Scientist: This site on a bacterial DUF4019 domain-containing protein mixes aromatic and polar side chains on its strands, with charged residues alongside. A binder has to cover the greasy parts while satisfying the polar ones.

The target is: MLIAGMFVLAGCSAGKDLPLAEQGVTDFHKKLDAGQFDALYAAAGDDLKRSATAATWDQLLAAVHRKLGAFKSGSSAGWNDNFTPSGHFLYLNYASDYERGKAQENFAFRITGGKALLVGYHVNSDALILN

The starting nanobody is: QVQLVESGGGSVQPGGSLRLSCVVSGYTSSIFAVGWFRQVPGKGLEWVSGIIVIFGLTYYADSVKGRFTISQDNAKNTVYLQMNSLKPEDTAMYYCAATSRYSLDEDDMDYWGKGTQVTVSS

Folding the sequences together gives this model.
């Protein structure tokens, strides 16, 4: 299952889960652009709240918002739907374009009760270093 | 190539503690996750714990929750498993495994260590 997930298209075991997570990514970028970092944190899954404080979350997203500017567009560069003893997760890798640079963004969502809760976010971009 | 070397195994009495280390070397920048697995002779592998290194997320099998803690030290390219309140049923060969895939599943692990023995007996 999971080996196929590295290269699996949306039509396999992630038929309903991938759209939920993709909507979560859309919501993330909307709130990031609006500066609504606290709303993202409040809605996040407990996993994220255990791994980051609200303050460190705000610092990260404020830096992304300031240094990269507004989100322009992005596309999934890959995804994996993963069932583990700790839960059901969907991981997404996005190739994103922002006003001031390109970014690789990694999202992790916990799939529970028909919802995708953001539990991890990682970003890599030269603009975060140079700007 | 990525290589994994476990250490820290040994013999301990019930209620005791051990700290396992998994040193990851080679091309480590692509590693997504590291997991600990264990095997009792004659039985299949059992997943124990995992860490998703890029997010810092940690997860545990129900049988070890509250007793074991997985952690990482990125400066040393090392993942640790602190094992407290050890029980005879924790006796096993412990393996660390790593993957560059977005997965914690045993079947998606790309690299495996040779294992370190943990023995819990009176």
């Amino acid at each position: 299952m999971l080996i196929a997930g590295m290269f699996v298209l949306a039509g396999c075991s992630a038929g309903k889960d991938l759209p939920l997570a993709e909507q979560g990514v859309t919501d993330f970028h909307k709130k990031l652009d609006a500066g609504q970092f606290d709303a993202l944190y409040a809605a996040a899954g407990d996993d994220l709240k255990r791994s980051a404080t609200a303050a460190t979350w705000d610092q990260l997203l404020a830096a992304v918002h300031r240094k990269l500017g507004a989100f322009k567009s992005g596309s999934s560069a890959g995804w994996n739907d993963n069932f583990t003893p700790s839960g059901h997760f969907l991981y997404l890798n996005y190739a994103s374009d922002y006003e001031r640079g390109k970014a690789q963004e990694n999202f992790a969502f916990r799939i529970t009760g028909g919802k995708a809760l953001l539990v991890g976010y990682h970003v890599n971009s030269d603009a975060l270093i140079l700007n | 190539q990525v290589q994994l070397v476990e250490s820290g195994g040994g013999s301990v009495q019930p209620g005791g503690s051990l700290r396992l280390s998994c040193v990851v070397s080679g091309y480590t920048s692509s590693i997504f996750a590291v997991g600990w697995f264990r095997q009792v002779p004659g039985k299949g592998l059992e997943w124990v714990s995992g860490i998703i290194v890029i997010f810092g997320l940690t997860y545990y099998a129900d049988s070890v929750k509250g007793r074991f803690t997985i952690s990482q030290d990125n400066a040393k390219n090392t993942v640790y498993l602190q094992m407290n309140s050890l029980k005879p049923e924790d006796t096993a060969m412990y393996y660390c495994a790593a993957t560059s895939r977005y997965s914690l599943d045993e079947d998606d692990m790309d690299y495996w260590g040779k294992g370190t023995q943990v023995t819990v007996s009176s």

Colleague: The structures and binding effects, however plausible, are computed rather than measured. Numbering is sequential along each chain, with no antibody scheme. Each trial mutates the best binder so far, the incumbent, and is compared with it.

Scientist: In CDR2, I54 touches target N106, while F55 lies against target Y91, N106 to A108, and G120 to H122. Is binding better after I54K/F55Y, or not?

Colleague: Not. It's predicted to be far worse, with no reliable placement on the target. The added charge or hydroxyl may be hard to bury.

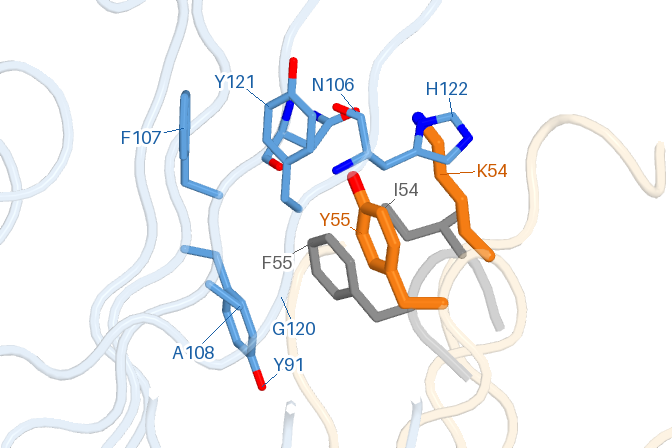
I54K/F55Y overlaid on the earlier pose near target Y91, N106 and H122, with old side chains gray, new ones orange and target residues blue. Dashes in these pictures mark polar contacts in a single prediction; some don't hold up in repeat predictions, and the text doesn't count them.

Scientist: G56 in CDR2 grazes target S51. Y102 in CDR3 rests on target Y91 and N93 and hydrogen-bonds to N106. Give me a call on G56N/Y102E: keep, cut, or indifferent?

Colleague: Keep; predicted binding improves, making this the incumbent. N56 still only grazes S51, while E102 hydrogen-bonds to target N80 and N93 and retains contact with Y91. A carboxylate probably suits those amides, though the mutations aren't separated.

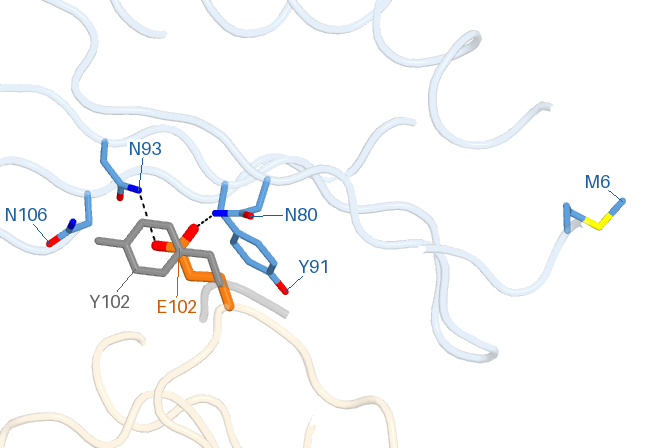
Y102E with target N80, Y91, N93 and N106.

Scientist: F55 has its broad footprint, whereas L104 in CDR3 now just brushes target N82. How does F55L/L104F change affinity?

Colleague: Probably lowers it sharply, and no convincing complex emerges. Leucine may cover the strands poorly, or the new ring at 104 may crowd them.

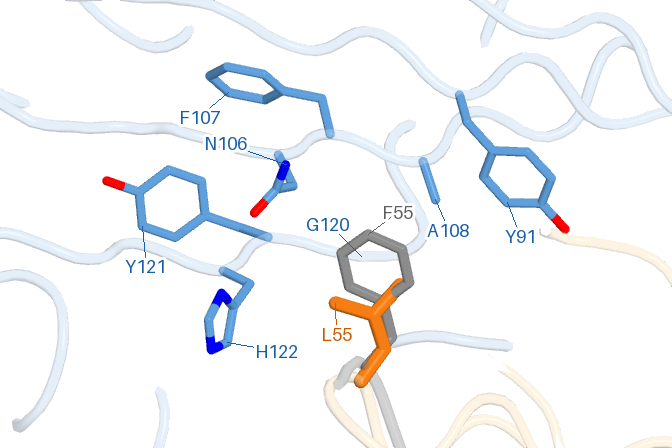
F55L overlaid on the earlier pose near target Y91, A108 and Y121.

Scientist: I54 now touches target N106 and H122, both shared with F55. Would you keep the I54T/F55R variant or drop it?

Colleague: Drop it; modelled binding suffers badly, and the pose is uncertain. Two polar replacements plausibly spoil a hydrophobic patch.

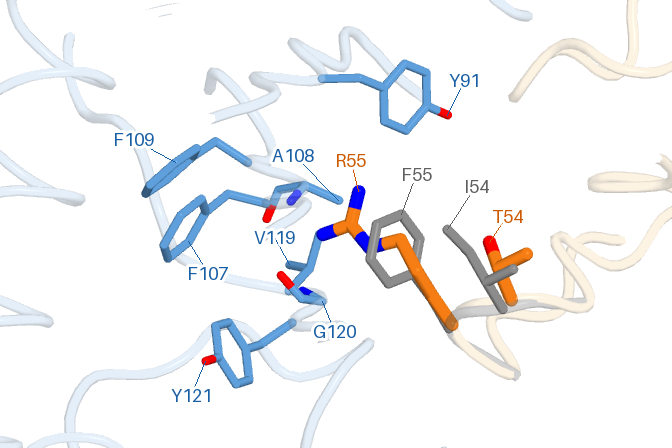
I54T/F55R overlaid on the earlier pose near target Y91, F107 and Y121.

Scientist: E102 bonds to target N80 and N93, while binder D108 in CDR3 has no lasting contact. Is binding better after E102R/D108A?

Colleague: No, it's predicted to be worse. R102 hydrogen-bonds to target N93 and N106, and through its backbone to N82, but no longer to N80. The alanine makes no steady contact, and binder Y59 loses its packing against target D47. Losing the N80 bond may matter most.

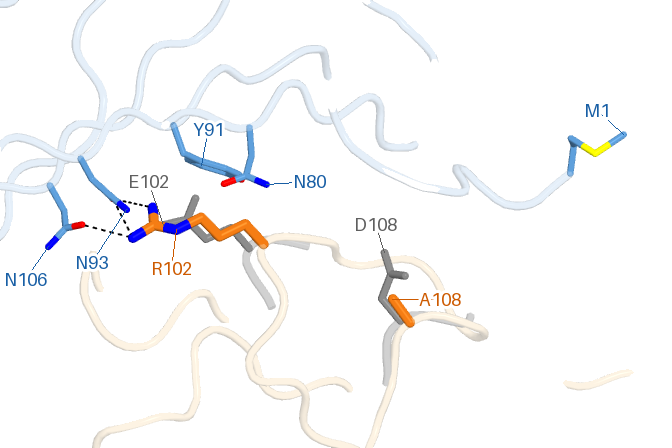
E102R/D108A with target N80, N93 and N106.

Scientist: I54L/F55M keeps both residues hydrophobic at the patch around target N106 and H122. Keep, cut, or indifferent?

Colleague: Cut; computed binding worsens greatly, with no dependable pose. Shape seems to matter here as well as greasiness.

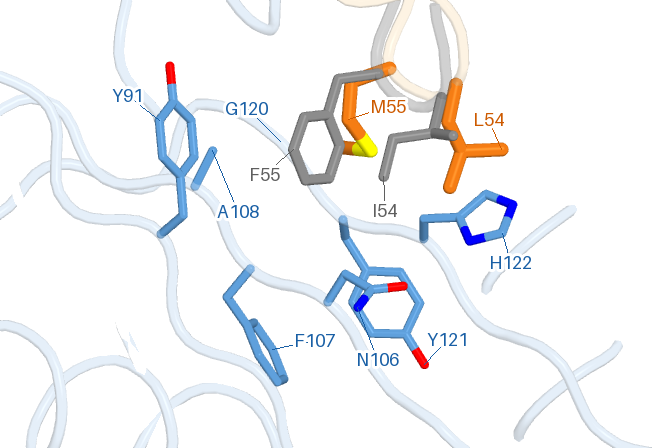
I54L/F55M overlaid on the earlier pose near target N106, G120 and H122.

Scientist: L57 in CDR2 leans on target D47 and V119, and D107 in CDR3 has no stable partner. How does L57I/D107G change affinity?

Colleague: Probably lowers it greatly; the binder can't be placed with confidence. Branching nearer the backbone could disturb CDR2, or glycine could loosen CDR3.

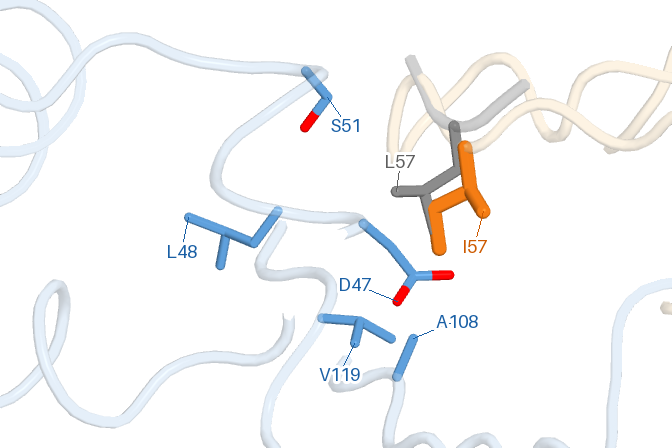
L57I with target D47, S51 and V119.

Scientist: F55R alone replaces the ring lying across target N106 to A108 and G120 to H122. Would you keep it or drop it?

Colleague: Drop it; predicted binding suffers severely, leaving no credible pose. This mutation suffices to do the damage, presumably by putting a flexible, charged chain where a flat ring fits.

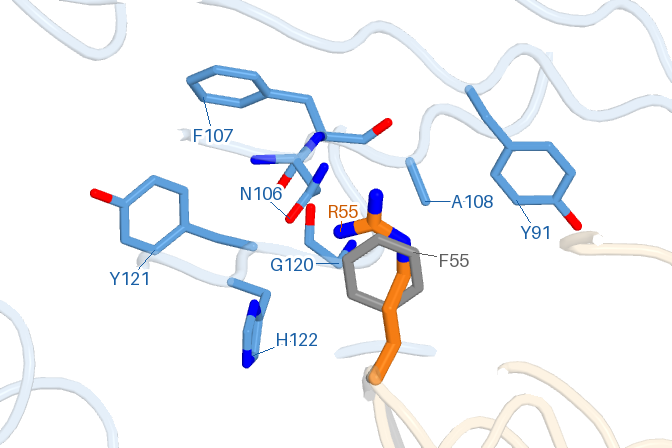
F55R overlaid on the earlier pose near target F107, A108 and G120.

Scientist: Y59 in CDR2 hydrogen-bonds to target D47 and sits against it, S86 and F89. Is binding better after Y59R, or not?

Colleague: Not. The prediction is far worse. R59 touches target T84 and F89 and bonds to S86, leaving D47. Its positive charge may be unwelcome near target R110.

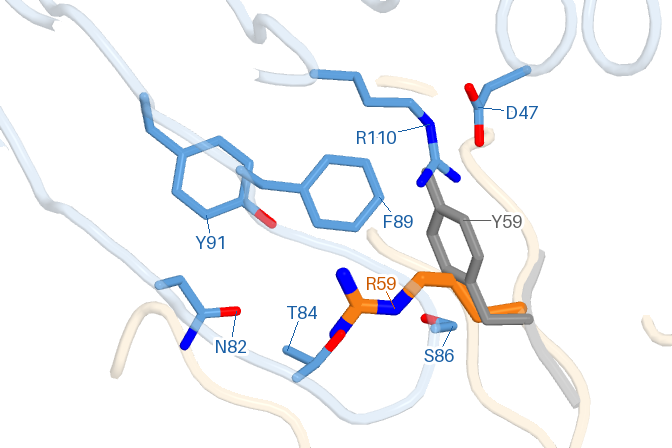
Y59R with target D47, S86, F89 and R110.

Scientist: Binder D107 makes no steady contact. What's your call on D107S?

Colleague: Indifferent; predicted binding is about flat, so the incumbent stays. Serine finds no partner either, which suggests this charge contributes little.

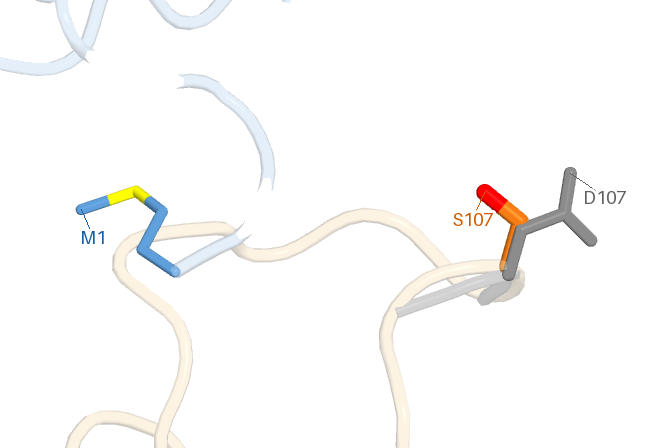
D107S with target M1.

Scientist: I54 meets target N106 and H122, and binder D108 remains unengaged. How does I54M/D108M change affinity?

Colleague: Probably lowers it. M54 keeps both contacts, and M108 adds none. Binder E102 gains a backbone bond to target N82, while Y59 loses packing against target D47. These shifts don't clearly explain the decline.

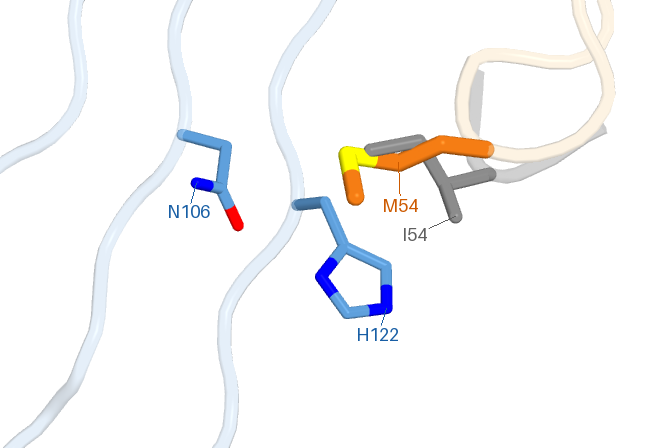
I54M with target N106 and H122.

Scientist: A33 in CDR1 has no lasting contact, and D105 in CDR3 skims target N82, F83 and T84. Would you keep A33S/D105N or drop it?

Colleague: Keep it; modelled binding improves, and it becomes the incumbent. N105 hydrogen-bonds to the backbone of target F83, and binder L104 settles against target T84. An amide can donate a bond that aspartate cannot, a plausible explanation, though S33 might help without a contact of its own.

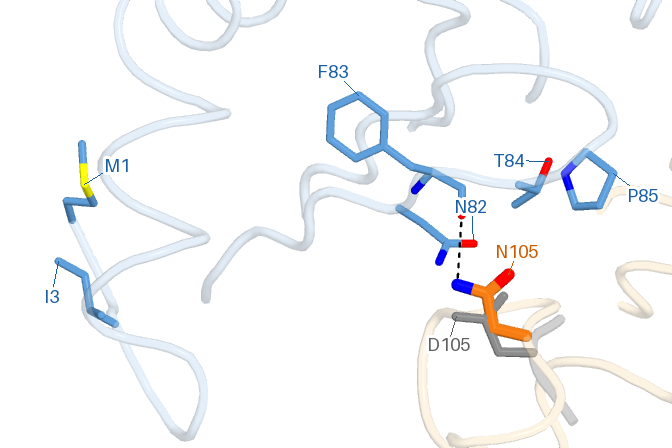
D105N with target N82, F83 and T84.

Scientist: V53 in CDR2 doesn't steadily touch the target. Is binding better after V53I?

Colleague: Not better; it's predicted to be about unchanged, so valine stays. Isoleucine's extra carbon apparently reaches nothing useful.

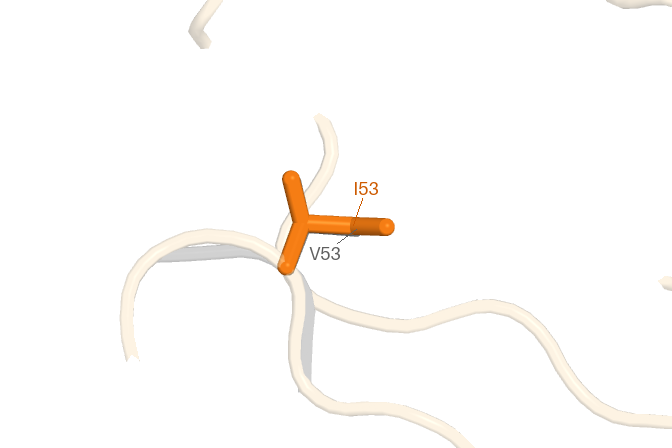
V53I, with no target residue close enough to draw.

Scientist: F55 still covers its patch, and S103 in CDR3 hydrogen-bonds to target N82. Give me a call on F55H/S103D.

Colleague: Cut; expected binding worsens greatly. H55 bonds to the backbone of target Y121 but loses Y91, F107 and H122, and D103 hardly reaches N82. Binder W47, L104 and N105 also lose their holds on target P85, T84 and F83, respectively. The new bond seemingly can't repay such widespread losses.

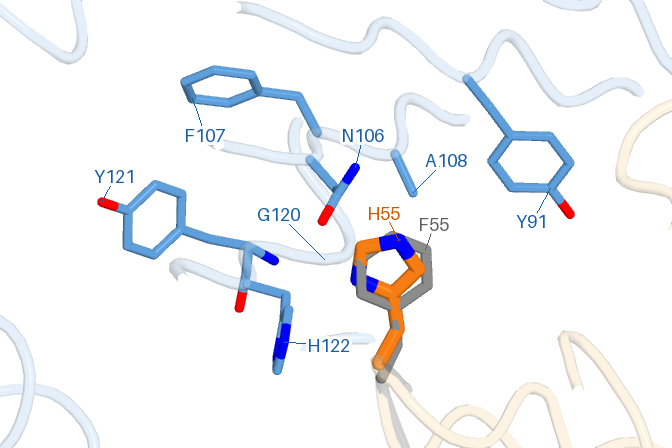
F55H with target Y91, F107, Y121 and H122.

Scientist: Y59 still bonds to target D47 and contacts S86 and F89. How does Y59E change affinity?

Colleague: Probably raises it, giving a new incumbent. E59 forms salt bridges with target R50 and R110, bonds to S86 and still touches F89. Those bridges likely outweigh repulsion from nearby D47. Elsewhere, binder N56 gains a bond to the target's S51 backbone, N105 bonds to target N82, and framework W47 reaches S86. Binder F55 and L57 give up target Y91 and D47, respectively.

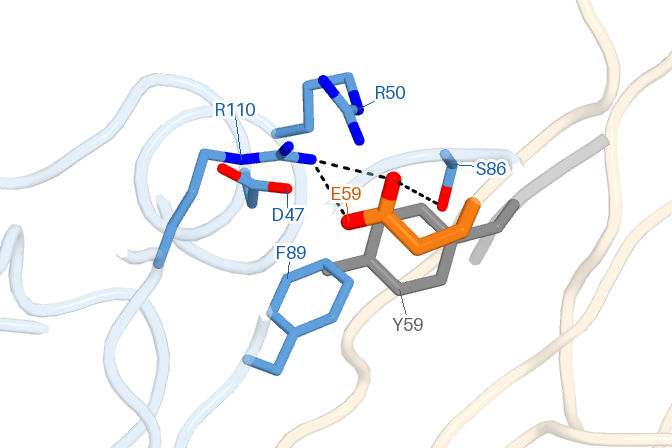
Y59E with target D47, R50, S86, F89 and R110.

Scientist: E102 bonds to target N80 and N93 and rests against Y91. Would you keep E102M or drop it?

Colleague: Drop it; computed binding suffers heavily. Methionine retains only Y91. Binder F55 regains that tyrosine but F32 loses it, and N56 and L104 lose hydrogen bonds. Position 102 appears to need a polar tip.

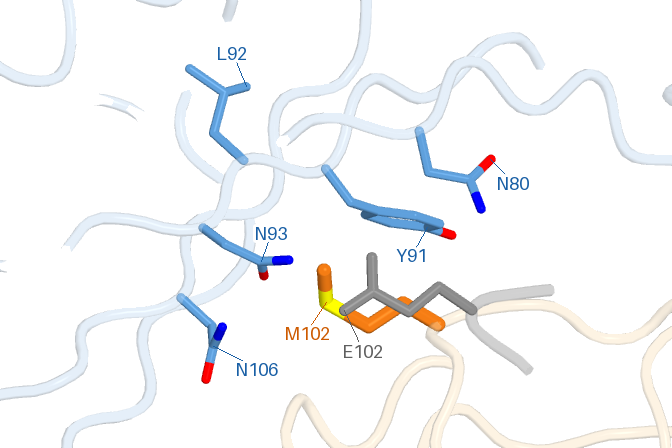
E102M with target N80, Y91 and N93.

Scientist: F32 in CDR1 touches target Y91, and N56 bonds to the target's S51 backbone. Is binding better after F32R/N56G, or not?

Colleague: Not. It's predicted to be far worse. R32 merely brushes target N106, as G56 does S51. Binder E102 loses its bonds to target N80 and N93, although F55 and L57 gain packing. The F32 ring may help position CDR3, but either mutation could be responsible.

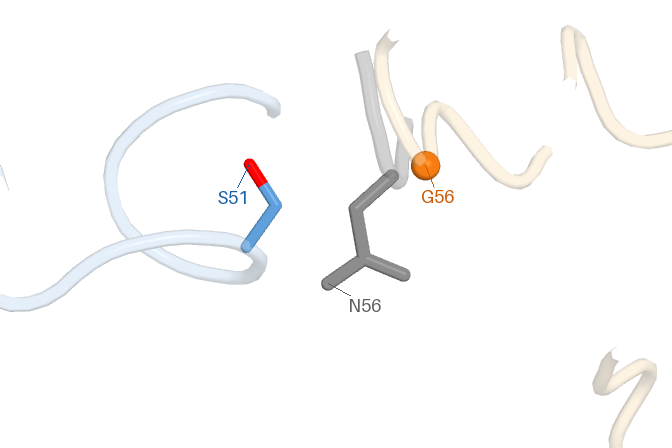
N56G with target S51.

Scientist: Which design comes out best overall?

Colleague: The one carrying A33S/G56N/Y59E/Y102E/D105N. It's predicted to bind far better than the start, with a confidently modelled interface.

Its sequence is: QVQLVESGGGSVQPGGSLRLSCVVSGYTSSIFSVGWFRQVPGKGLEWVSGIIVIFNLTEYADSVKGRFTISQDNAKNTVYLQMNSLKPEDTAMYYCAATSRESLNEDDMDYWGKGTQVTVSS

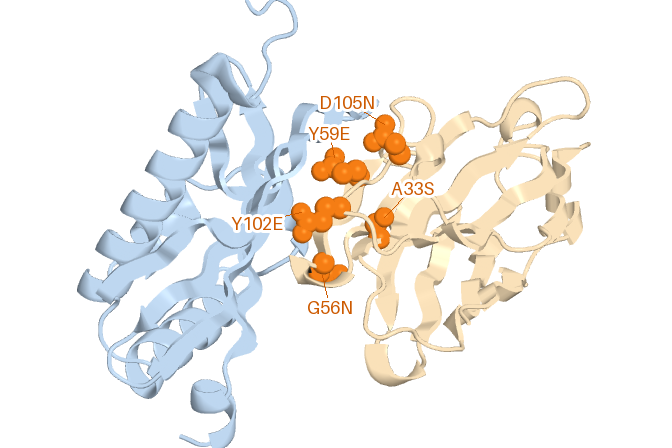
The final complex, with the target pale blue, the binder pale orange and side chains that differ from the start as orange spheres.

Scientist: So what does this target want from a binder?

Colleague: The predictions favor a closely fitted hydrophobic patch with polar anchors around it. In CDR2, that means phenylalanine at 55 against the target's strands, flanked by I54 and L57, with I52 and CDR1's F32 covering target Y91. They favor glutamate at 59 for target R50 and R110, and glutamate at 102 for target N80 and N93. Neutral hydrogen-bonding side chains at 56, 103 and 105 serve target S51, N82 and F83, though their support comes only from paired mutations.

Conservative changes at noncontacting binder positions 53 and 107 appear to offer little. The predictions argue against replacing F55, putting arginine at 59 or 102, or trading the polar tip at 102 for a hydrophobic one.